# Reading a nanobody's interface with a plant cystatin

The surface this nanobody covers takes in one side of a helix, the neighboring strands and the tail of its target, a cystatin domain-containing protein from the bean tribe, Phaseoleae. None of these binders has been made or tested; structures and binding outcomes alike are computed.

Target sequence: MAALRWTPAVTLAVTMLACVLFSASHGTMLGAKTEITDVKRNKEVQDLGSFSVEEHNRMLRQALKGMSEETKFVEVVEAQKQMVSGTKYYLKISATQSGNPVMFDSVVVVQPGLASKDLLSFAPSSQKKT

Starting nanobody: QVQLVESGGGLVQAGGSLRLSCAASGRTVSDYTMGWFRQAQGKEREFVATIVRGTDFTYYTNSVKGRFTISRDDATNTVYLQMNSLKPEDTAIYYCAATTPNDVVDAFLPEKYDYWGQGTQVTVSS

Co-folded model of the target and the binder:
């Protein structure tokens, strides 16, 4: 968390968070999405990215009845979390597919006390490699 | 609400080619994940190919990979399935379908598609 000095960027970020929380008090949202910083060194987040890719590959094998091209995990490059009845993670994942670089967005729910993870969605991002 | 009309089916000899078209109206095809499915007599509807909403990302069932190509033309609001090196086991009714979520696993499951065409028959003779 950056030091709280009243710069335009800090003011905007605080205002945006307040708007999200105010909207949630009107019954439209559960918890606010928050950025996870230093994603590359965050082992828990990187493990969730790897889990997302492994679970996606498992689901592909089930859906396609036989051998499918597998997506290979590289790293999580961005992540957000949202407090629900567990923790919902929104991951932007760098991966390869048939040797080509690809980006995916995943949503994973982690339930406290159960050590369980559920992949809720896994979809290609529109973000292109430069 | 999008409406889908398939065309281009017919009778073709083994080793031949066909191009199926799926003309969309009411909405733009690029706003949907578009899929081709097929149903042979006495079998369940099965996934053939998909092109993911808002991307050029495509997937194919293993039995058609390298022979079939899905494409999207935004100018004509049409999705195509180019079918080359056709085999008798490709004989089926081919359906075009659309869904809004772009989750990759959902793109393979017919029950996840909200909009369907009427189908076009493809028959491959030996």

Numbering runs sequentially along each chain, without an antibody scheme. Mutated residues belong to the binder, and the residues they touch to the target. Each trial is compared with the parent sequence, the best design up to that point.

## Trial 1

F57, in CDR2, rests on target V102, F104 and P124, while V105, in CDR3, meets M59. Is binding lost with F to R at position 57 and V to L at 105?

Yes, predicted binding declines, and no reliable pose emerges. A charge on that hydrophobic patch may be costly, but the leucine could also be responsible.

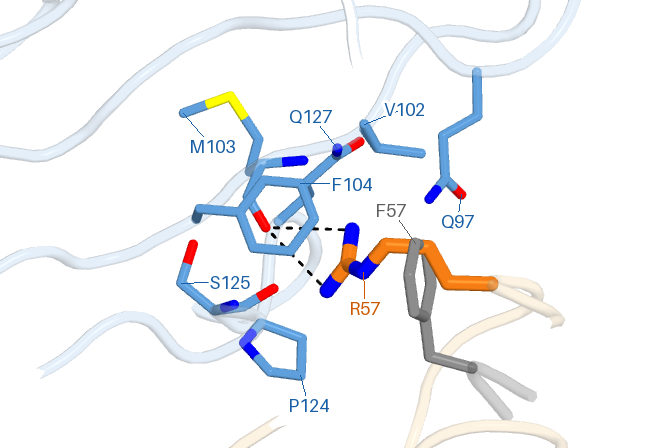
F to R at 57 near target V102, F104 and P124, with the old side chain gray, the new orange and target residues blue. Dashes in these pictures mark polar contacts in a single prediction; only those that persist from model to model count as bonds in the text.

## Trial 2

G54 has no steady contact, and F57 covers the hydrophobic patch. Is the variant with G to N at position 54 and F to Y at 57 worse at binding?

No, it is predicted to be better, and becomes the parent sequence. N54 grazes Q127, while Y57 keeps the ring's packing and adds a hydrogen bond to the M103 backbone. Either mutation could account for the gain.

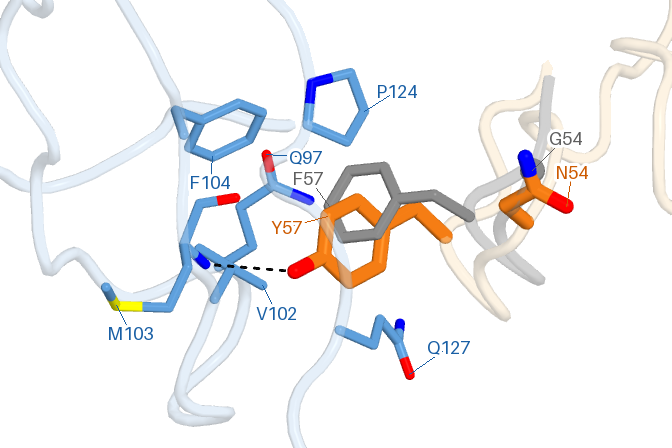
F to Y at 57 and G to N at 54, with target V102, M103, P124 and Q127.

## Trial 3

Y57 both packs and hydrogen-bonds, whereas N102 only brushes F122 and A123. True or false: Y to W at position 57 with N to E at 102 would favor binding?

False; the pair is predicted to disfavor it heavily, and the pose becomes uncertain. Extra bulk and a new charge arrive together, so their costs cannot be separated.

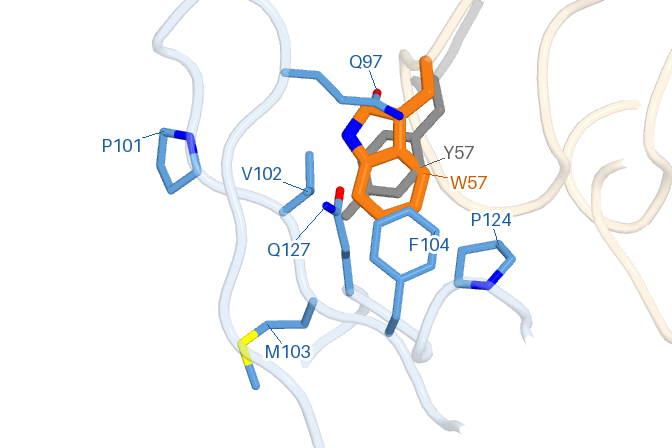
Y to W at 57 near target V102, M103, F104 and P124.

## Trial 4

N54 lightly touches Q127. With N to Y at position 54, does the binder still hold on as well?

No, its predicted hold is far weaker, with no dependable pose. A large ring may not fit where glycine and asparagine do.

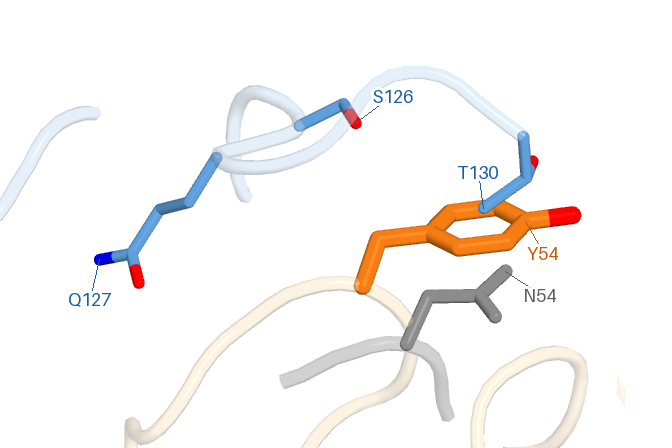
N to Y at 54 near target S126 and Q127.

## Trial 5

S30, in CDR1, makes no lasting contact, and D56 just reaches Q127. Is binding better with S to Y at position 30 and D to P at 56?

Yes, the model predicts better binding, and both mutations are kept. Y30 hydrogen-bonds to the Q127 backbone and lies against K129, while P56 packs on Q127. Y57 switches its hydrogen bond from M103 to Q127, and binder N62 loses contact with G66. Together the mutations seem to secure the target's tail.

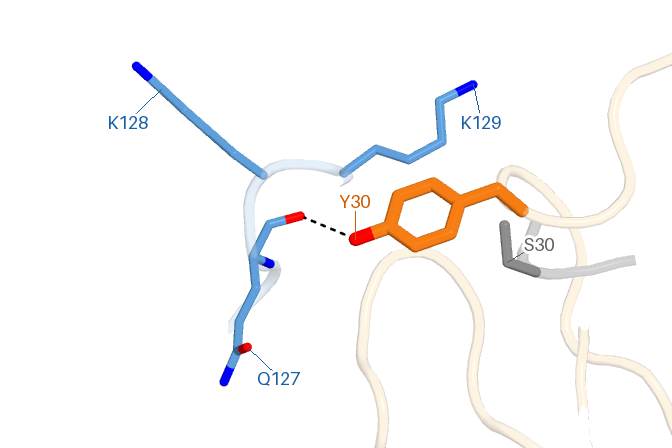
S to Y at 30 beside target Q127, K128 and K129.

## Trial 6

V104 sits against H56 and P124 and pairs its backbone with that of F122; L109 skims A63. Is binding stronger or weaker with V to D at position 104 and L to M at 109?

Much weaker, by prediction, and no convincing pose is found. Burying a carboxylate in valine's place is the likelier cause, though neither mutation is tried alone.

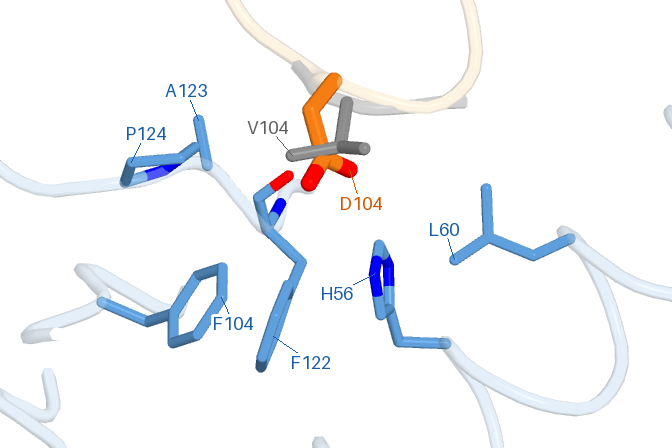
V to D at 104 among target H56, F122 and P124.

## Trial 7

Y57 touches V102, P124 and Q127, and D103 hydrogen-bonds to the F122 backbone. Is binding lost with Y to W at position 57 and D to G at 103?

Yes, predicted binding falls sharply. W57 still packs on V102 and P124, but G103 hardly touches F122 and A123. Both hydrogen bonds disappear, which may outweigh a new salt bridge from binder D74 to target K129.

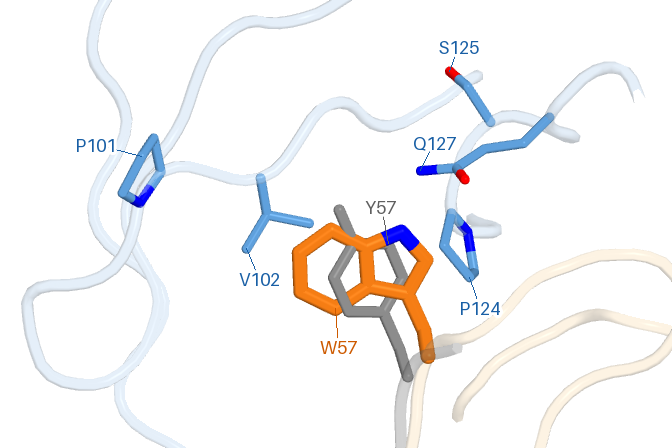
Y to W at 57 near target V102, P124 and Q127.

## Trial 8

V52 leans on P124, and N102 on A123. Do V to M at position 52 and N to S at 102 make a worse binder?

No, the prediction is about equivalent, and the parent sequence stays. M52 still meets P124, while S102 makes glancing contacts with F122, A123 and P124. Both may be tolerated, or their effects may cancel.

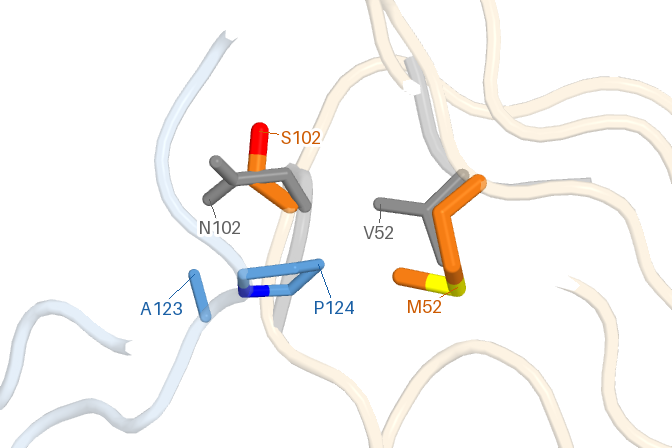
V to M at 52 and N to S at 102, with target A123 and P124.

## Trial 9

P56 packs against Q127. True or false: P to E at position 56 would favor binding?

False; it is predicted to disfavor it. E56 hydrogen-bonds to Q127 through its backbone, binder T55 and Y57 pack there, and Y57's hydrogen bond returns to M103. The added contacts do not explain a decline; proline's rigidity may be what holds this loop in a useful shape.

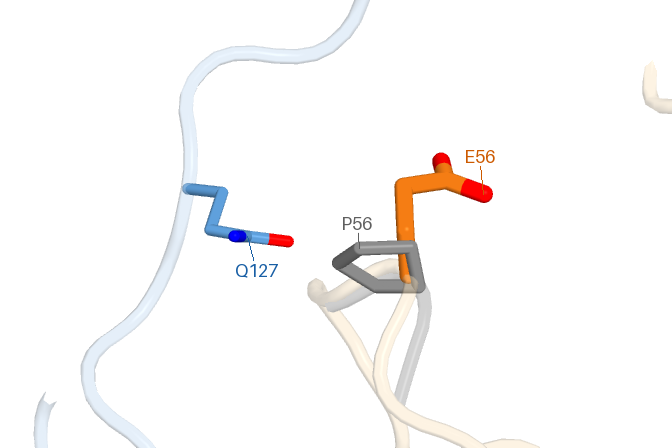
P to E at 56 beside target Q127.

## Trial 10

Y30 engages Q127 and K129, and F108 covers L60 and L64 on the helix. Does the binder hold on as well with Y to F at position 30 and F to E at 108?

No, it is expected to hold far less well, and its pose is unresolved. Removing a hydroxyl and facing two leucines with a charge could both contribute.

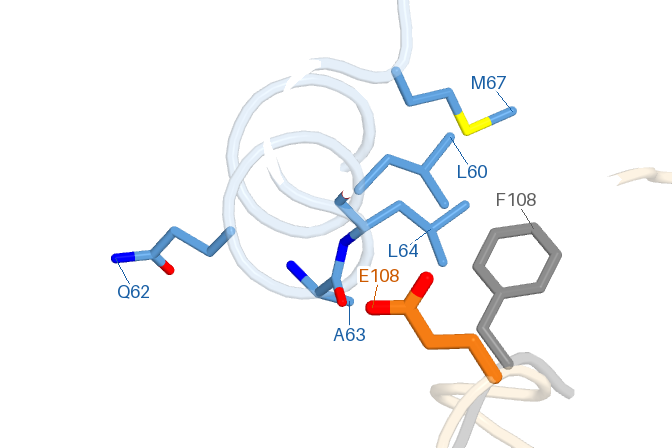
F to E at 108, overlaid on the parent sequence's pose, near target L60, A63 and L64.

## Trial 11

V105 nestles against M59 and L60. Is binding better with V to I at position 105?

No, it is predicted to be worse, although I105 keeps both contacts and adds A63. The site may already be full, which would also fit the decline when leucine appears in trial 1.

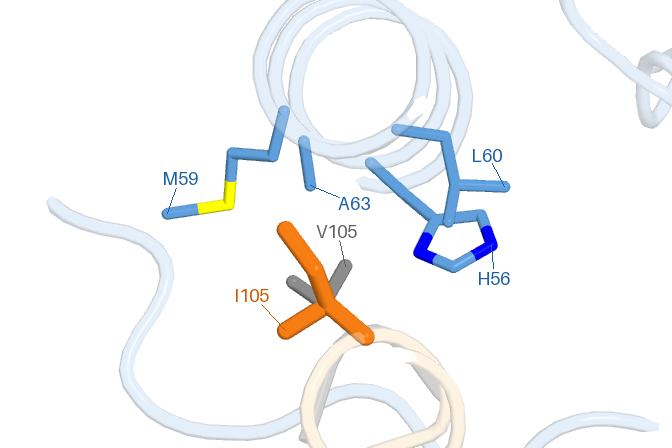
V to I at 105 against target M59, L60 and A63.

## Trial 12

Y57 lies on V102 and P124 and hydrogen-bonds to Q127. Is binding stronger or weaker with Y to N at position 57?

Far weaker in the model, with no trustworthy pose. Asparagine can form hydrogen bonds, but probably lacks the reach and flat surface to cover this patch.

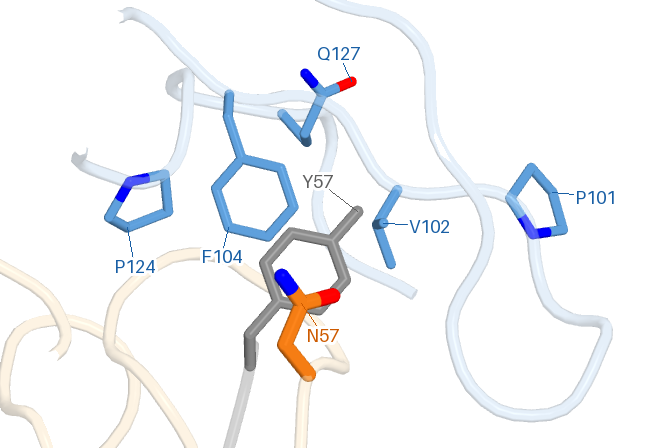
Y to N at 57 near target V102, P124 and Q127.

## Trial 13

The parent sequence still has Y57 spanning V102, P124 and Q127. Is binding lost with Y to W at position 57 alone?

Yes, predicted binding drops steeply, and the pose is uncertain. Tryptophan is thus damaging by itself, and may explain much of trials 3 and 7. The site seems to suit a single aromatic ring.

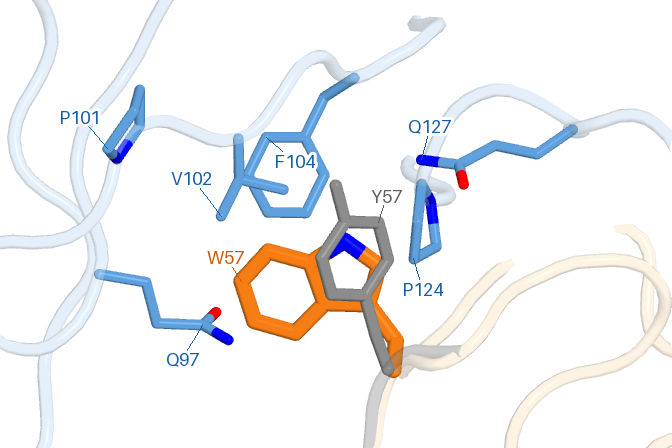
Y to W at 57, overlaid on the parent sequence's pose, near target V102, P124 and Q127.

## Trial 14

V52 contacts P124. Is the variant with V to I at position 52 worse at binding?

No, it is computed to be better, and is carried forward. I52 keeps the same partner, and framework N62 regains a hydrogen bond to the target's M67 backbone. The extra carbon may fit more snugly against the proline while preserving valine's branching.

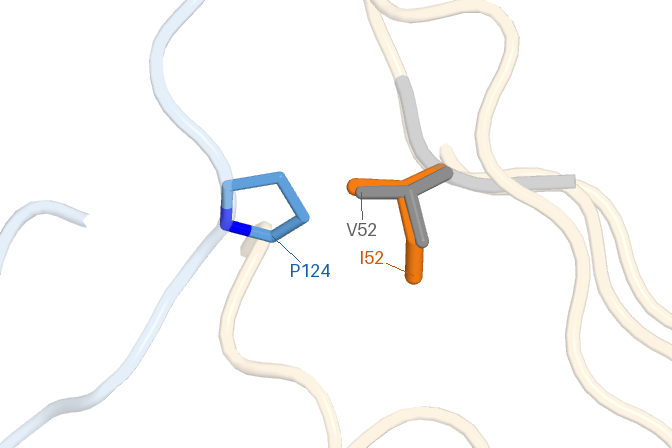
V to I at 52 against target P124.

## Trial 15

F108 now spans L60, A63 and L64. True or false: F to L at position 108 would favor binding?

True, according to the prediction, so leucine joins the parent sequence. L108 keeps L60 and L64 but gives up A63. A smaller hydrophobic side chain may settle more comfortably between the target's leucines, even with fewer partners.

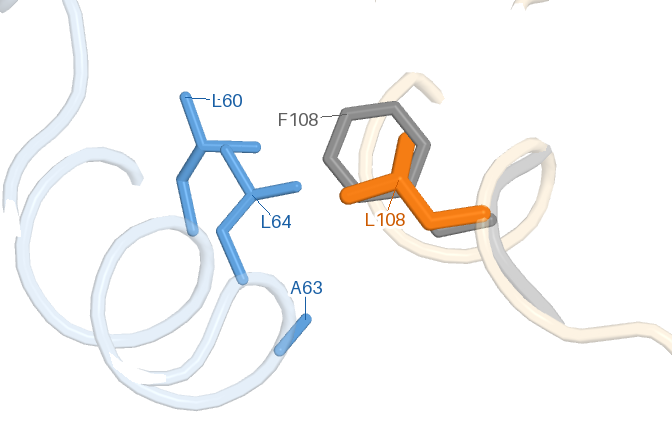
F to L at 108 beside target L60, A63 and L64.

## Trial 16

N102 rests on A123. With N to Y at position 102, does the binder hold on as well as before?

No, the modelled hold is much poorer. Y102 still packs on A123, so the contacts offer no explanation. The ring may disturb CDR3 in a way that asparagine and serine do not.

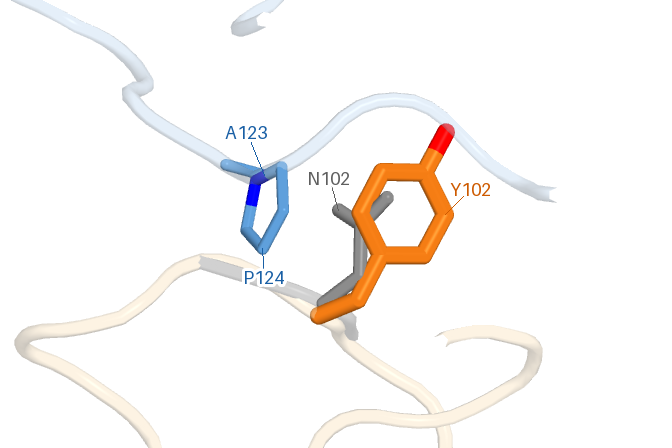
N to Y at 102 near target A123 and P124.

## Trial 17

T28 makes only a faint contact with K129. Is binding better with T to N at position 28?

No, it is predicted to be about the same, and T28 stays. N28 touches K129 just as faintly, so this peripheral position probably contributes little with either residue.

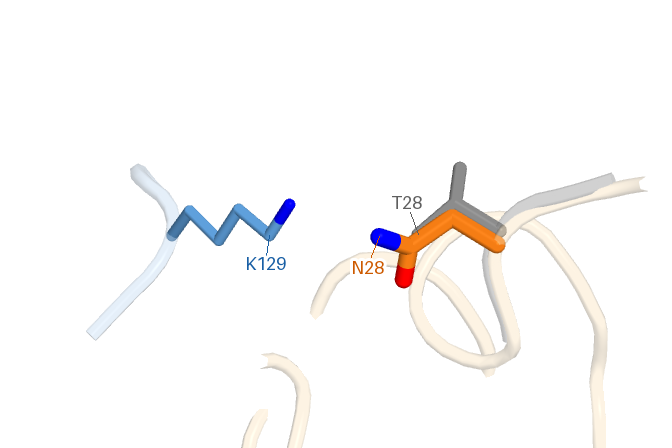
T to N at 28 near target K129.

## What this target wants

The best design carries Y30, I52, N54, P56, Y57 and L108. It has a confidently modelled interface and is predicted to bind far better than the starting nanobody.

Final nanobody: QVQLVESGGGLVQAGGSLRLSCAASGRTVYDYTMGWFRQAQGKEREFVATIIRNTPYTYYTNSVKGRFTISRDDATNTVYLQMNSLKPEDTAIYYCAATTPNDVVDALLPEKYDYWGQGTQVTVSS

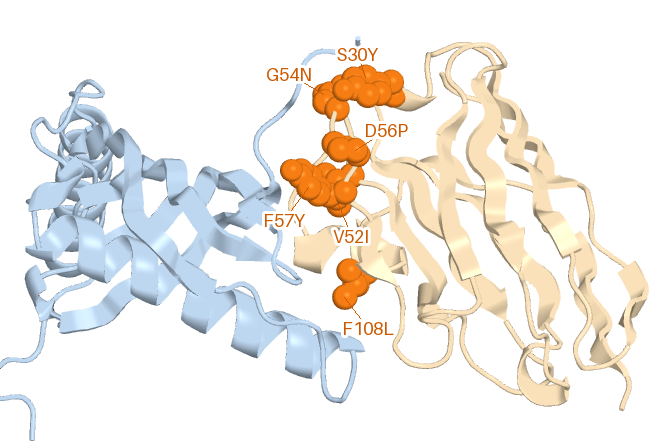
The whole final complex, with the target pale blue, the binder pale orange and side chains that differ from the start as orange spheres.

Against the target's helix, the predictions favor modest hydrophobic side chains: binder V104 at H56, V105 at M59 and L60, and L108 at L60 and L64, supported by framework F47. Along the strands, they favor binder Y57 over target V102 and P124, with I52 also on P124. The best design retains hydrogen bonds from binder D103 and V104 to the target's F122 backbone, and from Y59 to Q97. At the tail, binder Y30, N54, P56 and Y57 gather around target Q127.

The predictions disfavor tryptophan or asparagine at binder position 57, tyrosine at 54 or 102, glutamate at 56 and extra bulk at 105. Charges facing the hydrophobic patches also look unfavorable, though each comes paired with another mutation. Throughout, side chains that fit closely appear to fare better than those that simply touch more of the target.